The binder, a nanobody, covered a surface of the Bacillales nucleoside triphosphatase YtkD formed largely by loops and strands, where arginines and lysines lay among aromatic, aliphatic and acidic side chains. All structures and binding outcomes here were computed, and none was checked by measurement.

Target sequence: MTEKTFQDFYQNQVYFSTDDHPYGSDPRHVWVITRHKGDWLLTKHRSRGMEFPGGKVEAGETAEQAAVREVYEETGGIVRDIHYIGQYRVEGRKETVIKNVYFADVPEVEKKDNYHETRGPRFVQKLPGRIRGHRGYSFIMKDDVLPLSLAEVARRFPEGSAKMRGS

Starting binder: EVQLQASGGGLVQPGGSLRLSCAASGITRRIGIMSWYRQAPGKQREVVATIRNDGGINYQDSVEGRFTISRDMAKNTVYLQMNSLKPEDTAVYFCNAVVDYNFGEEYWGQGTQVTVSS

Modelled complex:
């Protein structure tokens, strides 16, 4: 994929690619496009709204470990296989942040007593067509990272063939 | 430099009302999220109400229907109208602004005490 450039909601310049880690091996954050039995698996962040799970990579863990942990913490989703989708860098005034995007089919979702900064899982059959204007959705969902990532997921992990086999 | 000035706390009887204000100054960028948090004695600070600059609003379950968050974009001020106050609403209330989530750019105002007692 050719590198895509755009601005995020905060007007930071963003560089996105589906190539293998073109911006570096040590992302600060991970973001996981999650699917459960044909539905998108989101979380409802207490202050940001509806979003795919994600967060900061902590000391002593890999980006993949952080992705698996964040899905469980925010949704109760138990990840068995996780797939790198792409990477983006956000250019701020003083620093640059590198973020990894993953995809996971999540076969099991465990109910938890505490989802920390979120209100737990939300199952969405179809994302809104005009998500950028949707007041229930987080800023994280409101730039081109989402549609570019979903396009790559659809190309590599078509939901329809797996869902038809399971029905 | 972003500074948040919270005001409007006080002592009120159960069933009463208060209006909190939080004025932001030093803004050179759009503030993405403004929130009210509260911290009761012996408890952790918790988010009460949030307003995003795209119009998104969230409330804690226990205050929904009683509290209303709103903003005045021209004054960079967020308000919390608190109606039907209960003793369990007693807490120090803090305003919070997240200017840019990507970089953890976040600011807190000083607390304002709300006390609900007969």
């Amino acid at each position: 994929m050719t590198e895509k450039t755009f601005q995020d909601f905060y007007q930071n310049q963003v560089y996105f690619s589906t190539d293998d880690h073109p911006y570096g091996s040590d992302p600060r954050h991970v973001w996981v496009i999650t699917r459960h039995k044909g539905d998108w698996l989101l979380t409802k962040h207490r202050s940001r709204g509806m979003e795919f799970p994600g967060g900061k990579v902590e000391a002593g863990e890999t980006a993949e470990q952080a992705a698996v942990r964040e899905v469980y913490e925010e949704t109760g989703g138990i990840v068995r296989d996780i797939h790198y989708i792409g990477q983006y860098r956000v250019e701020g005034r003083k620093e640059t942040v590198i973020k990894n995007v993953y995809f996971a089919d999540v076969p099991e979702v465990e109910k938890k007593d505490n989802y920390h900064e979120t209100r737990g899982p939300r199952f969405v059959q179809k994302l809104p067509g005009r998500i950028r204007g949707h007041r229930g959705y987080s800023f994280i969902m409101k730039d081109d990272v989402l549609p570019l990532s979903l396009a790559e997921v659809a190309r590599r992990f078509p939901e329809g063939s797996a869902k038809m086999r399971g029905s | 430099e972003v500074q948040l000035q919270a005001s409007g706390g006080g002592l009120v009887q159960p069933g009463g009302s208060l209006r909190l204000s939080c004025a932001a100054s030093g803004i050179t960028r759009r503030i993405g999220i403004m929130s009210w948090y509260r911290q009761a004695p012996g408890k952790q600070r918790e988010v009460v109400a949030t307003i995003r600059n795209d119009g998104g609003i969230n409330y804690q379950d226990s205050v929904e229907g009683r509290f209303t968050i709103s903003r005045d974009m021209a004054k960079n001020t967020v308000y919390l109208q608190m109606n039907s106050l209960k003793p369990e609403d007693t807490a120090v209330y803090f305003c919070n602004a997240v200017v840019d989530y990507n970089f953890g750019e976040e600011y807190w105002g000083q607390g304002t005490q709300v006390t609900v007692s007969s």

Residues were numbered sequentially along each chain, not by an antibody scheme. Each step was made on the template, meaning the best design up to that point.

## Step 1: G55A

Binder Gly55, in CDR2, grazed target Arg135. Introduced into the template, G55A produced a large loss in predicted binding and was dropped. The variant could not be placed reliably on the target. The loop may have needed glycine's small size or backbone freedom.

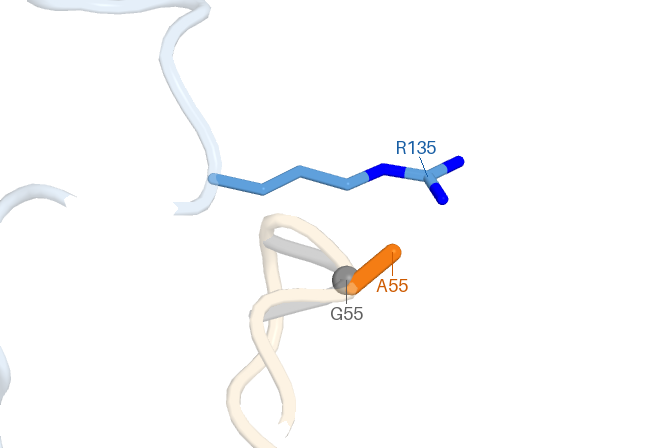
G55A laid onto the template's pose near target Arg135, with the old residue gray, the new one orange and the target's residues blue. Here and below, any dashes link polar atoms that lie close in one sampled model; only those that persist from model to model count as bonds in the text.

## Step 2: N58E/Y101L

In CDR2, Asn58 lightly touched target Lys44, Arg46, Ser47 and Gly49, while CDR3 Tyr101 lay against target Tyr10, Arg48 and Ile140. With N58E/Y101L in place, the target was predicted to be engaged better, and this variant became the template. Glu58 kept the same light contacts, and Leu101 retained Tyr10 and Arg48 but lost Ile140. An acid plausibly suited the basic surroundings of position 58, but neither change could be credited alone.

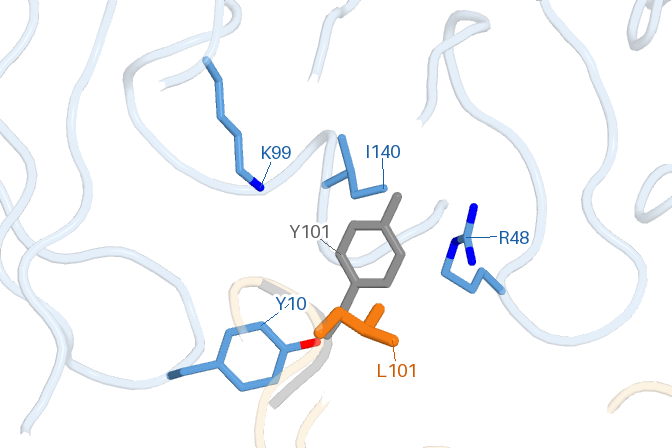
Y101L with target Tyr10, Arg48, Lys99 and Ile140.

## Step 3: D54M/E58W

CDR2 Asp54 rested on target Phe139 and formed a salt bridge with Lys142, while binder Glu58 skimmed the region around target Arg46. The computed outcome for D54M/E58W, relative to the template, was a large loss, and both changes were discarded. No dependable pose emerged. Replacing two acids with hydrophobic residues probably suited this basic surface poorly.

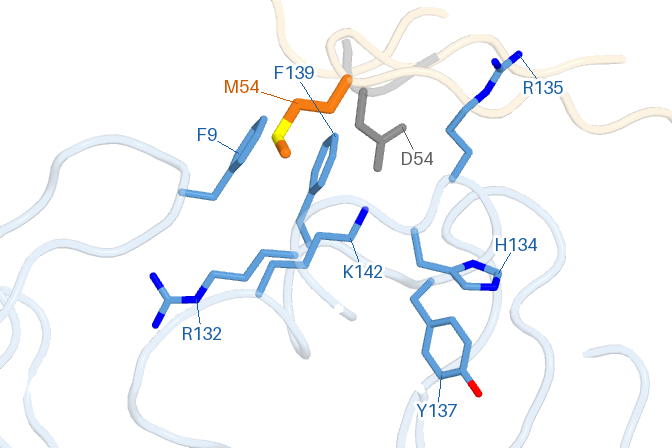
D54M laid onto the template's pose near target Arg135, Phe139 and Lys142.

## Step 4: N102Q

CDR3 Asn102 hydrogen-bonded to target Asp8 and Lys99 and leaned on Val90. The N102Q variant was expected to bind far more weakly than the template and was set aside. Gln102 kept those partners and added target Phe139, while binder Ile33 moved from Phe139 to target Ser47. The extra methylene may have strained the fit, but the contacts did not explain so large a loss.

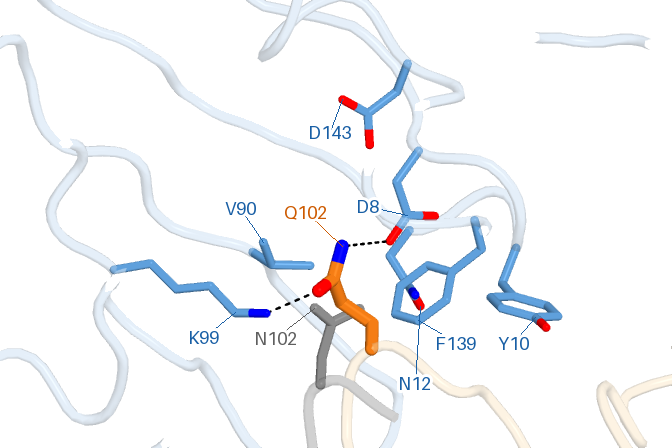
N102Q with target Asp8, Val90, Lys99 and Phe139.

## Step 5: G104D

CDR3 Gly104 had no persistent contact with the target. The binder bearing G104D was predicted to engage the target more tightly than the template did, and the change was carried forward. Asp104 formed a salt bridge with target Lys56, so the gain probably came from pairing with a previously unused positive charge.

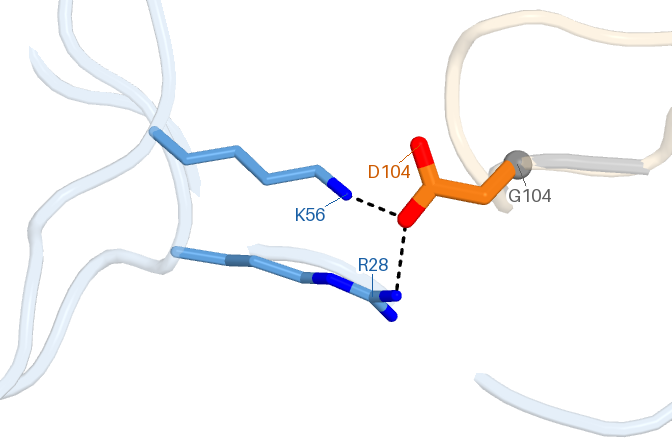
G104D with target Arg28 and Lys56.

## Step 6: D100Y

CDR3 Asp100 sat against target Tyr10 and hydrogen-bonded to Asn12. Introducing D100Y into the template caused a large loss in modelled binding, so Asp100 stayed. Tyr100 found no lasting partner, and binder Leu101 shifted from target Arg48 to Phe139, which binder Ile33 no longer touched. The ring was probably too large for a site suited to a short polar group.

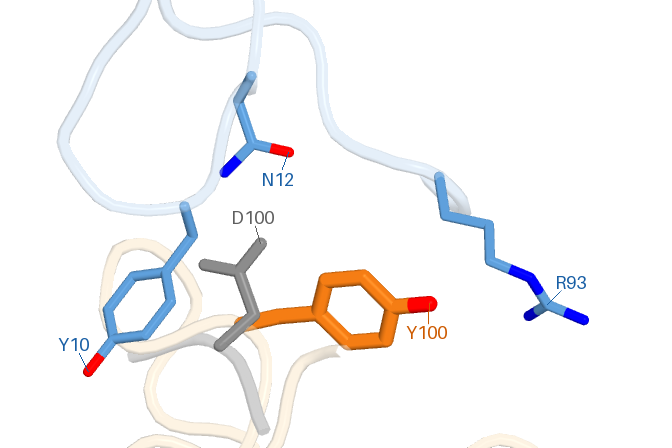
D100Y with target Tyr10, Asn12 and Arg93.

## Step 7: G56D

CDR2 Gly56 only brushed target Arg135. With G56D in place, predicted engagement was far worse than with the template, and glycine was retained. Asp56 pressed against Arg135, and CDR3 gained hydrogen bonds to target Tyr10 and His29. However, binder Arg52 and Asp54 came off target Phe139, and binder Asp61 lost its salt bridge to target Arg119. The added side chain seemingly disturbed CDR2, even though its charge complemented the nearby arginine.

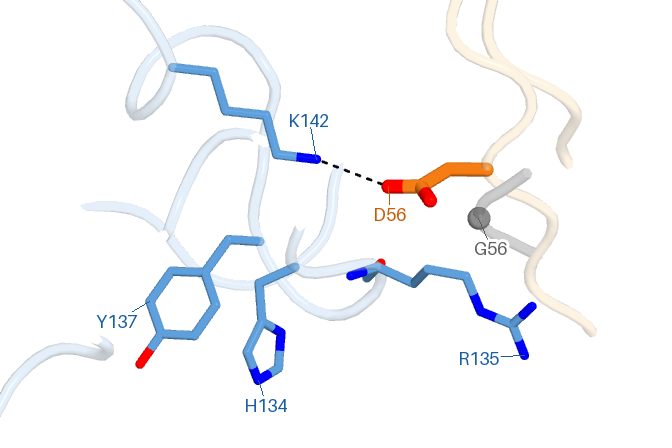
G56D with target His134, Arg135, Tyr137 and Lys142.

## Step 8: I33M

In the template, CDR1 Ile33 contacted target Phe139. The predicted binding outcome for I33M was a gain, making this the new template. Met33 lay against target Ser47 and Arg48 instead. Binder Glu58 also settled onto Ser47, and binder Arg30 gained a hydrogen bond to the backbone of target Phe9. The longer, unbranched methionine probably fitted along the Ser47 loop more easily.

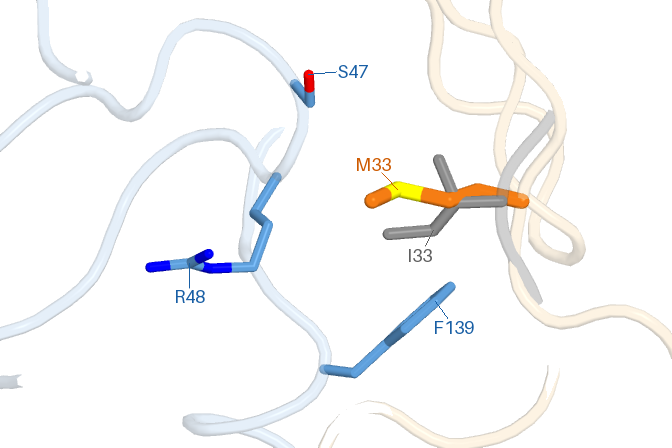
I33M with target Ser47, Arg48 and Phe139.

## Step 9: R52A

CDR2 Arg52 hydrogen-bonded to the target backbone at Ser47, Arg48 and Arg135, and packed against Arg48 and Phe139. The R52A variant was expected to show much weaker binding than the template and was rejected. Ala52 held no stable contact, and binder Met33 slipped from target Ser47 to Phe139. Truncation apparently removed a link between two target loops.

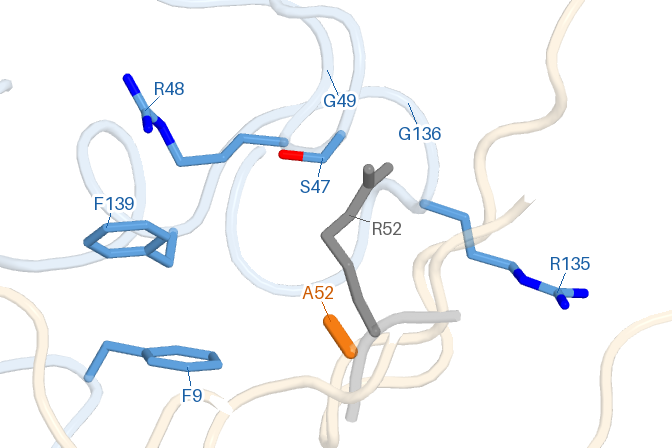
R52A with target Ser47, Arg48, Arg135 and Phe139.

## Step 10: R52D

The same arginine, with its bonds to the target backbone, was next changed to aspartate. The binder bearing R52D was modelled as engaging far less tightly than the template, so Arg52 remained. Asp52 merely grazed target Phe9. Binder Met33 and Thr50 lost target Ser47, which framework Tyr37 and Val47 contacted instead. Although the surface was basic, this position probably required a long hydrogen-bond donor for backbone carbonyls, a role neither aspartate nor alanine could fill.

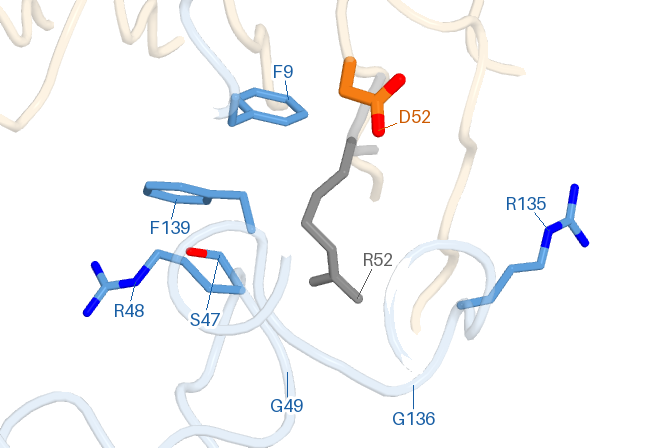
R52D with target Phe9, Ser47, Arg48 and Arg135.

## Step 11: E58Y

Binder Glu58 now rested against target Arg46 and Ser47. Placed in the template, E58Y produced a steep loss in computed binding and was not kept. Tyr58 preserved both contacts and hydrogen-bonded to target Arg119, but the backbone of binder Tyr59 lost its own bond to that arginine. The variant thus traded one hydrogen bond for another while giving up a negative charge, which may have been the real cost.

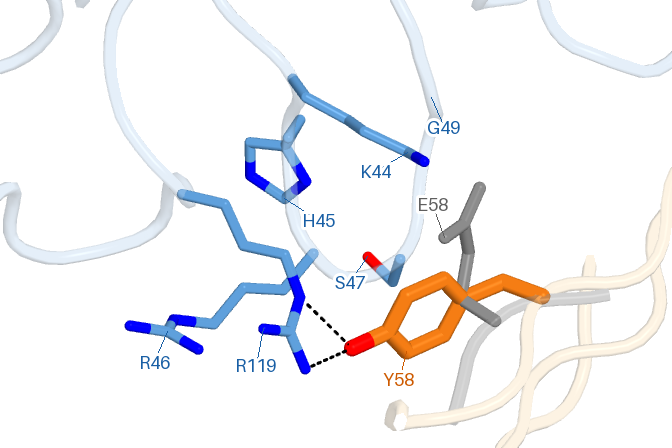
E58Y with target Lys44, Arg46, Ser47 and Arg119.

## Step 12: M33L/E58N

Binder Met33 lay on target Ser47 and Arg48, and binder Glu58 on target Arg46 and Ser47. With M33L/E58N in place, the target was predicted to be engaged far worse, and the template stood. Leu33 touched target Phe139, as isoleucine had, while Asn58 made only glancing contacts. A looser hold on the Ser47 loop was the likely cause, though the two changes could not be separated.

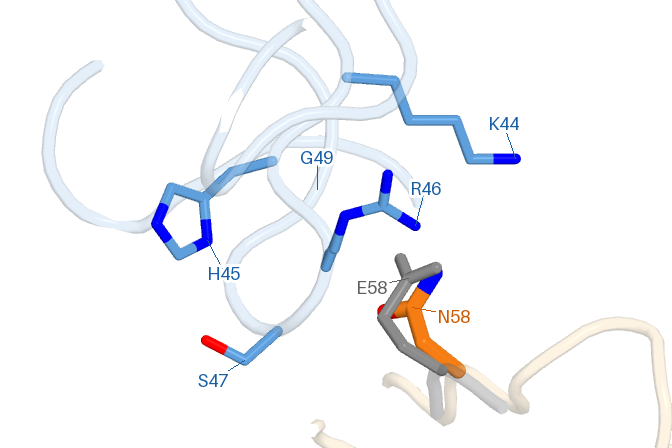
E58N with target Lys44, Arg46, Ser47 and Gly49.

## Step 13: L101I

At this stage, binder Leu101 packed against target Arg48. Compared with the template, the predicted binding outcome for L101I was a wash, and leucine stayed. Ile101 contacted target Tyr10 instead, suggesting an exchange of similarly useful packing.

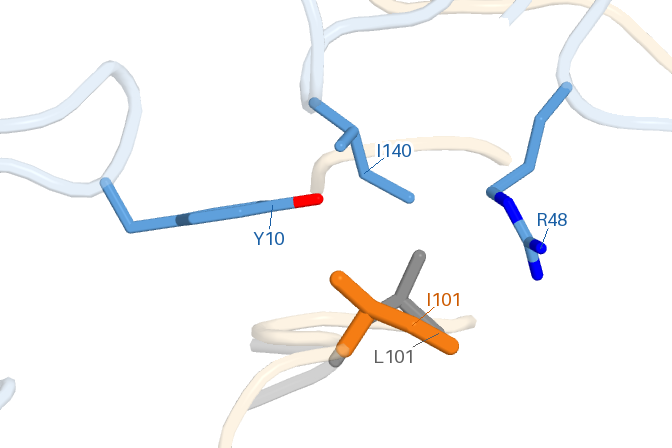
L101I with target Tyr10, Arg48 and Ile140.

## Step 14: R30S

CDR1 Arg30 hydrogen-bonded to the backbone of target Phe9. The R30S variant was expected to bind on par with the template and was not adopted. Ser30 made no sustained contact, so the arginine's bond presumably contributed little overall.

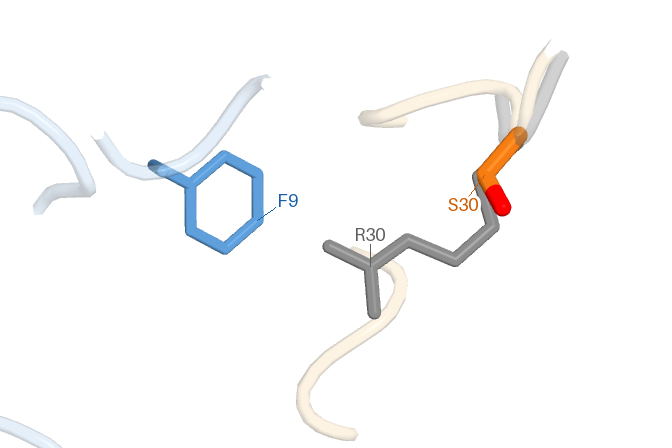
R30S with target Phe9.

## Step 15: D54W

Binder Asp54 paired with target Lys142, rested on Phe139 and hydrogen-bonded through its own backbone to Arg135. The binder bearing D54W was predicted to engage much less tightly than the template and was discarded. Trp54 spread across target Phe9, Arg135, Ser138, Phe139 and Lys142 and bonded to the backbone of Tyr137. The salt bridge vanished, however, as did binder Arg52's bond to target Arg48 and binder Glu58's packing on target Arg46. Broader contact apparently could not repay the lost charge and disturbed neighbors.

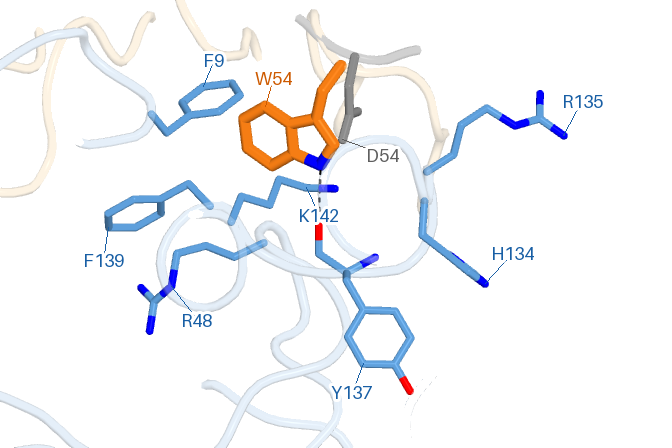
D54W with target Phe9, Arg135, Tyr137, Phe139 and Lys142.

## Final design and target preferences

The best design overall was the template from step 8, carrying I33M/N58E/Y101L/G104D. It was predicted to bind far better than the starting binder, with a confidently modelled interface.

Final binder: EVQLQASGGGLVQPGGSLRLSCAASGITRRIGMMSWYRQAPGKQREVVATIRNDGGIEYQDSVEGRFTISRDMAKNTVYLQMNSLKPEDTAVYFCNAVVDLNFDEEYWGQGTQVTVSS

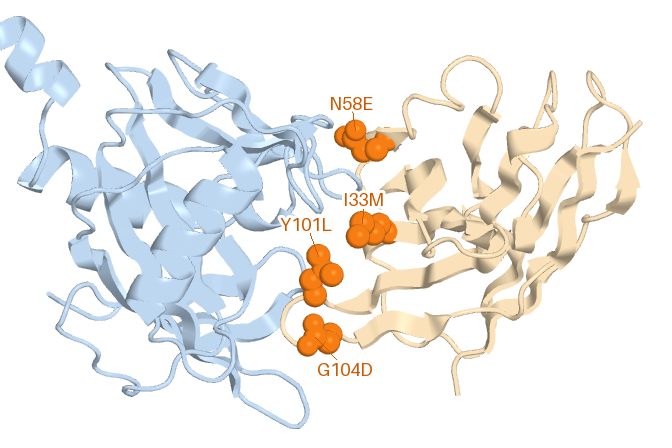
The final complex, with the target pale blue, the binder pale orange and the side chains that differ from the start as orange spheres.

The predictions favored binder acids placed beside particular target bases: Asp54 at Lys142, Glu58 near Arg46 and Asp104 at Lys56. They also favored arginine at binder position 52 to reach the backbone of two target loops, and flexible methionine at 33 to lie along target Ser47 and Arg48. In CDR3, short polar Asp100 and Asn102 were preferred to the larger residues tried. Binder Phe103 packed around target Val90 and Val97, and framework Asp61 paired with target Arg119, but neither was varied. Binder position 101 accepted leucine or isoleucine, and 30 accepted arginine or serine.

The predictions argued against aromatic replacements for the binder's acids at 54, 58 and 100, lengthening Asn102, shortening Arg52 or reversing its charge, and adding side chains at Gly55 or Gly56. Extra charge or packing appeared to help only where the neighboring hydrogen bonds and salt bridges survived.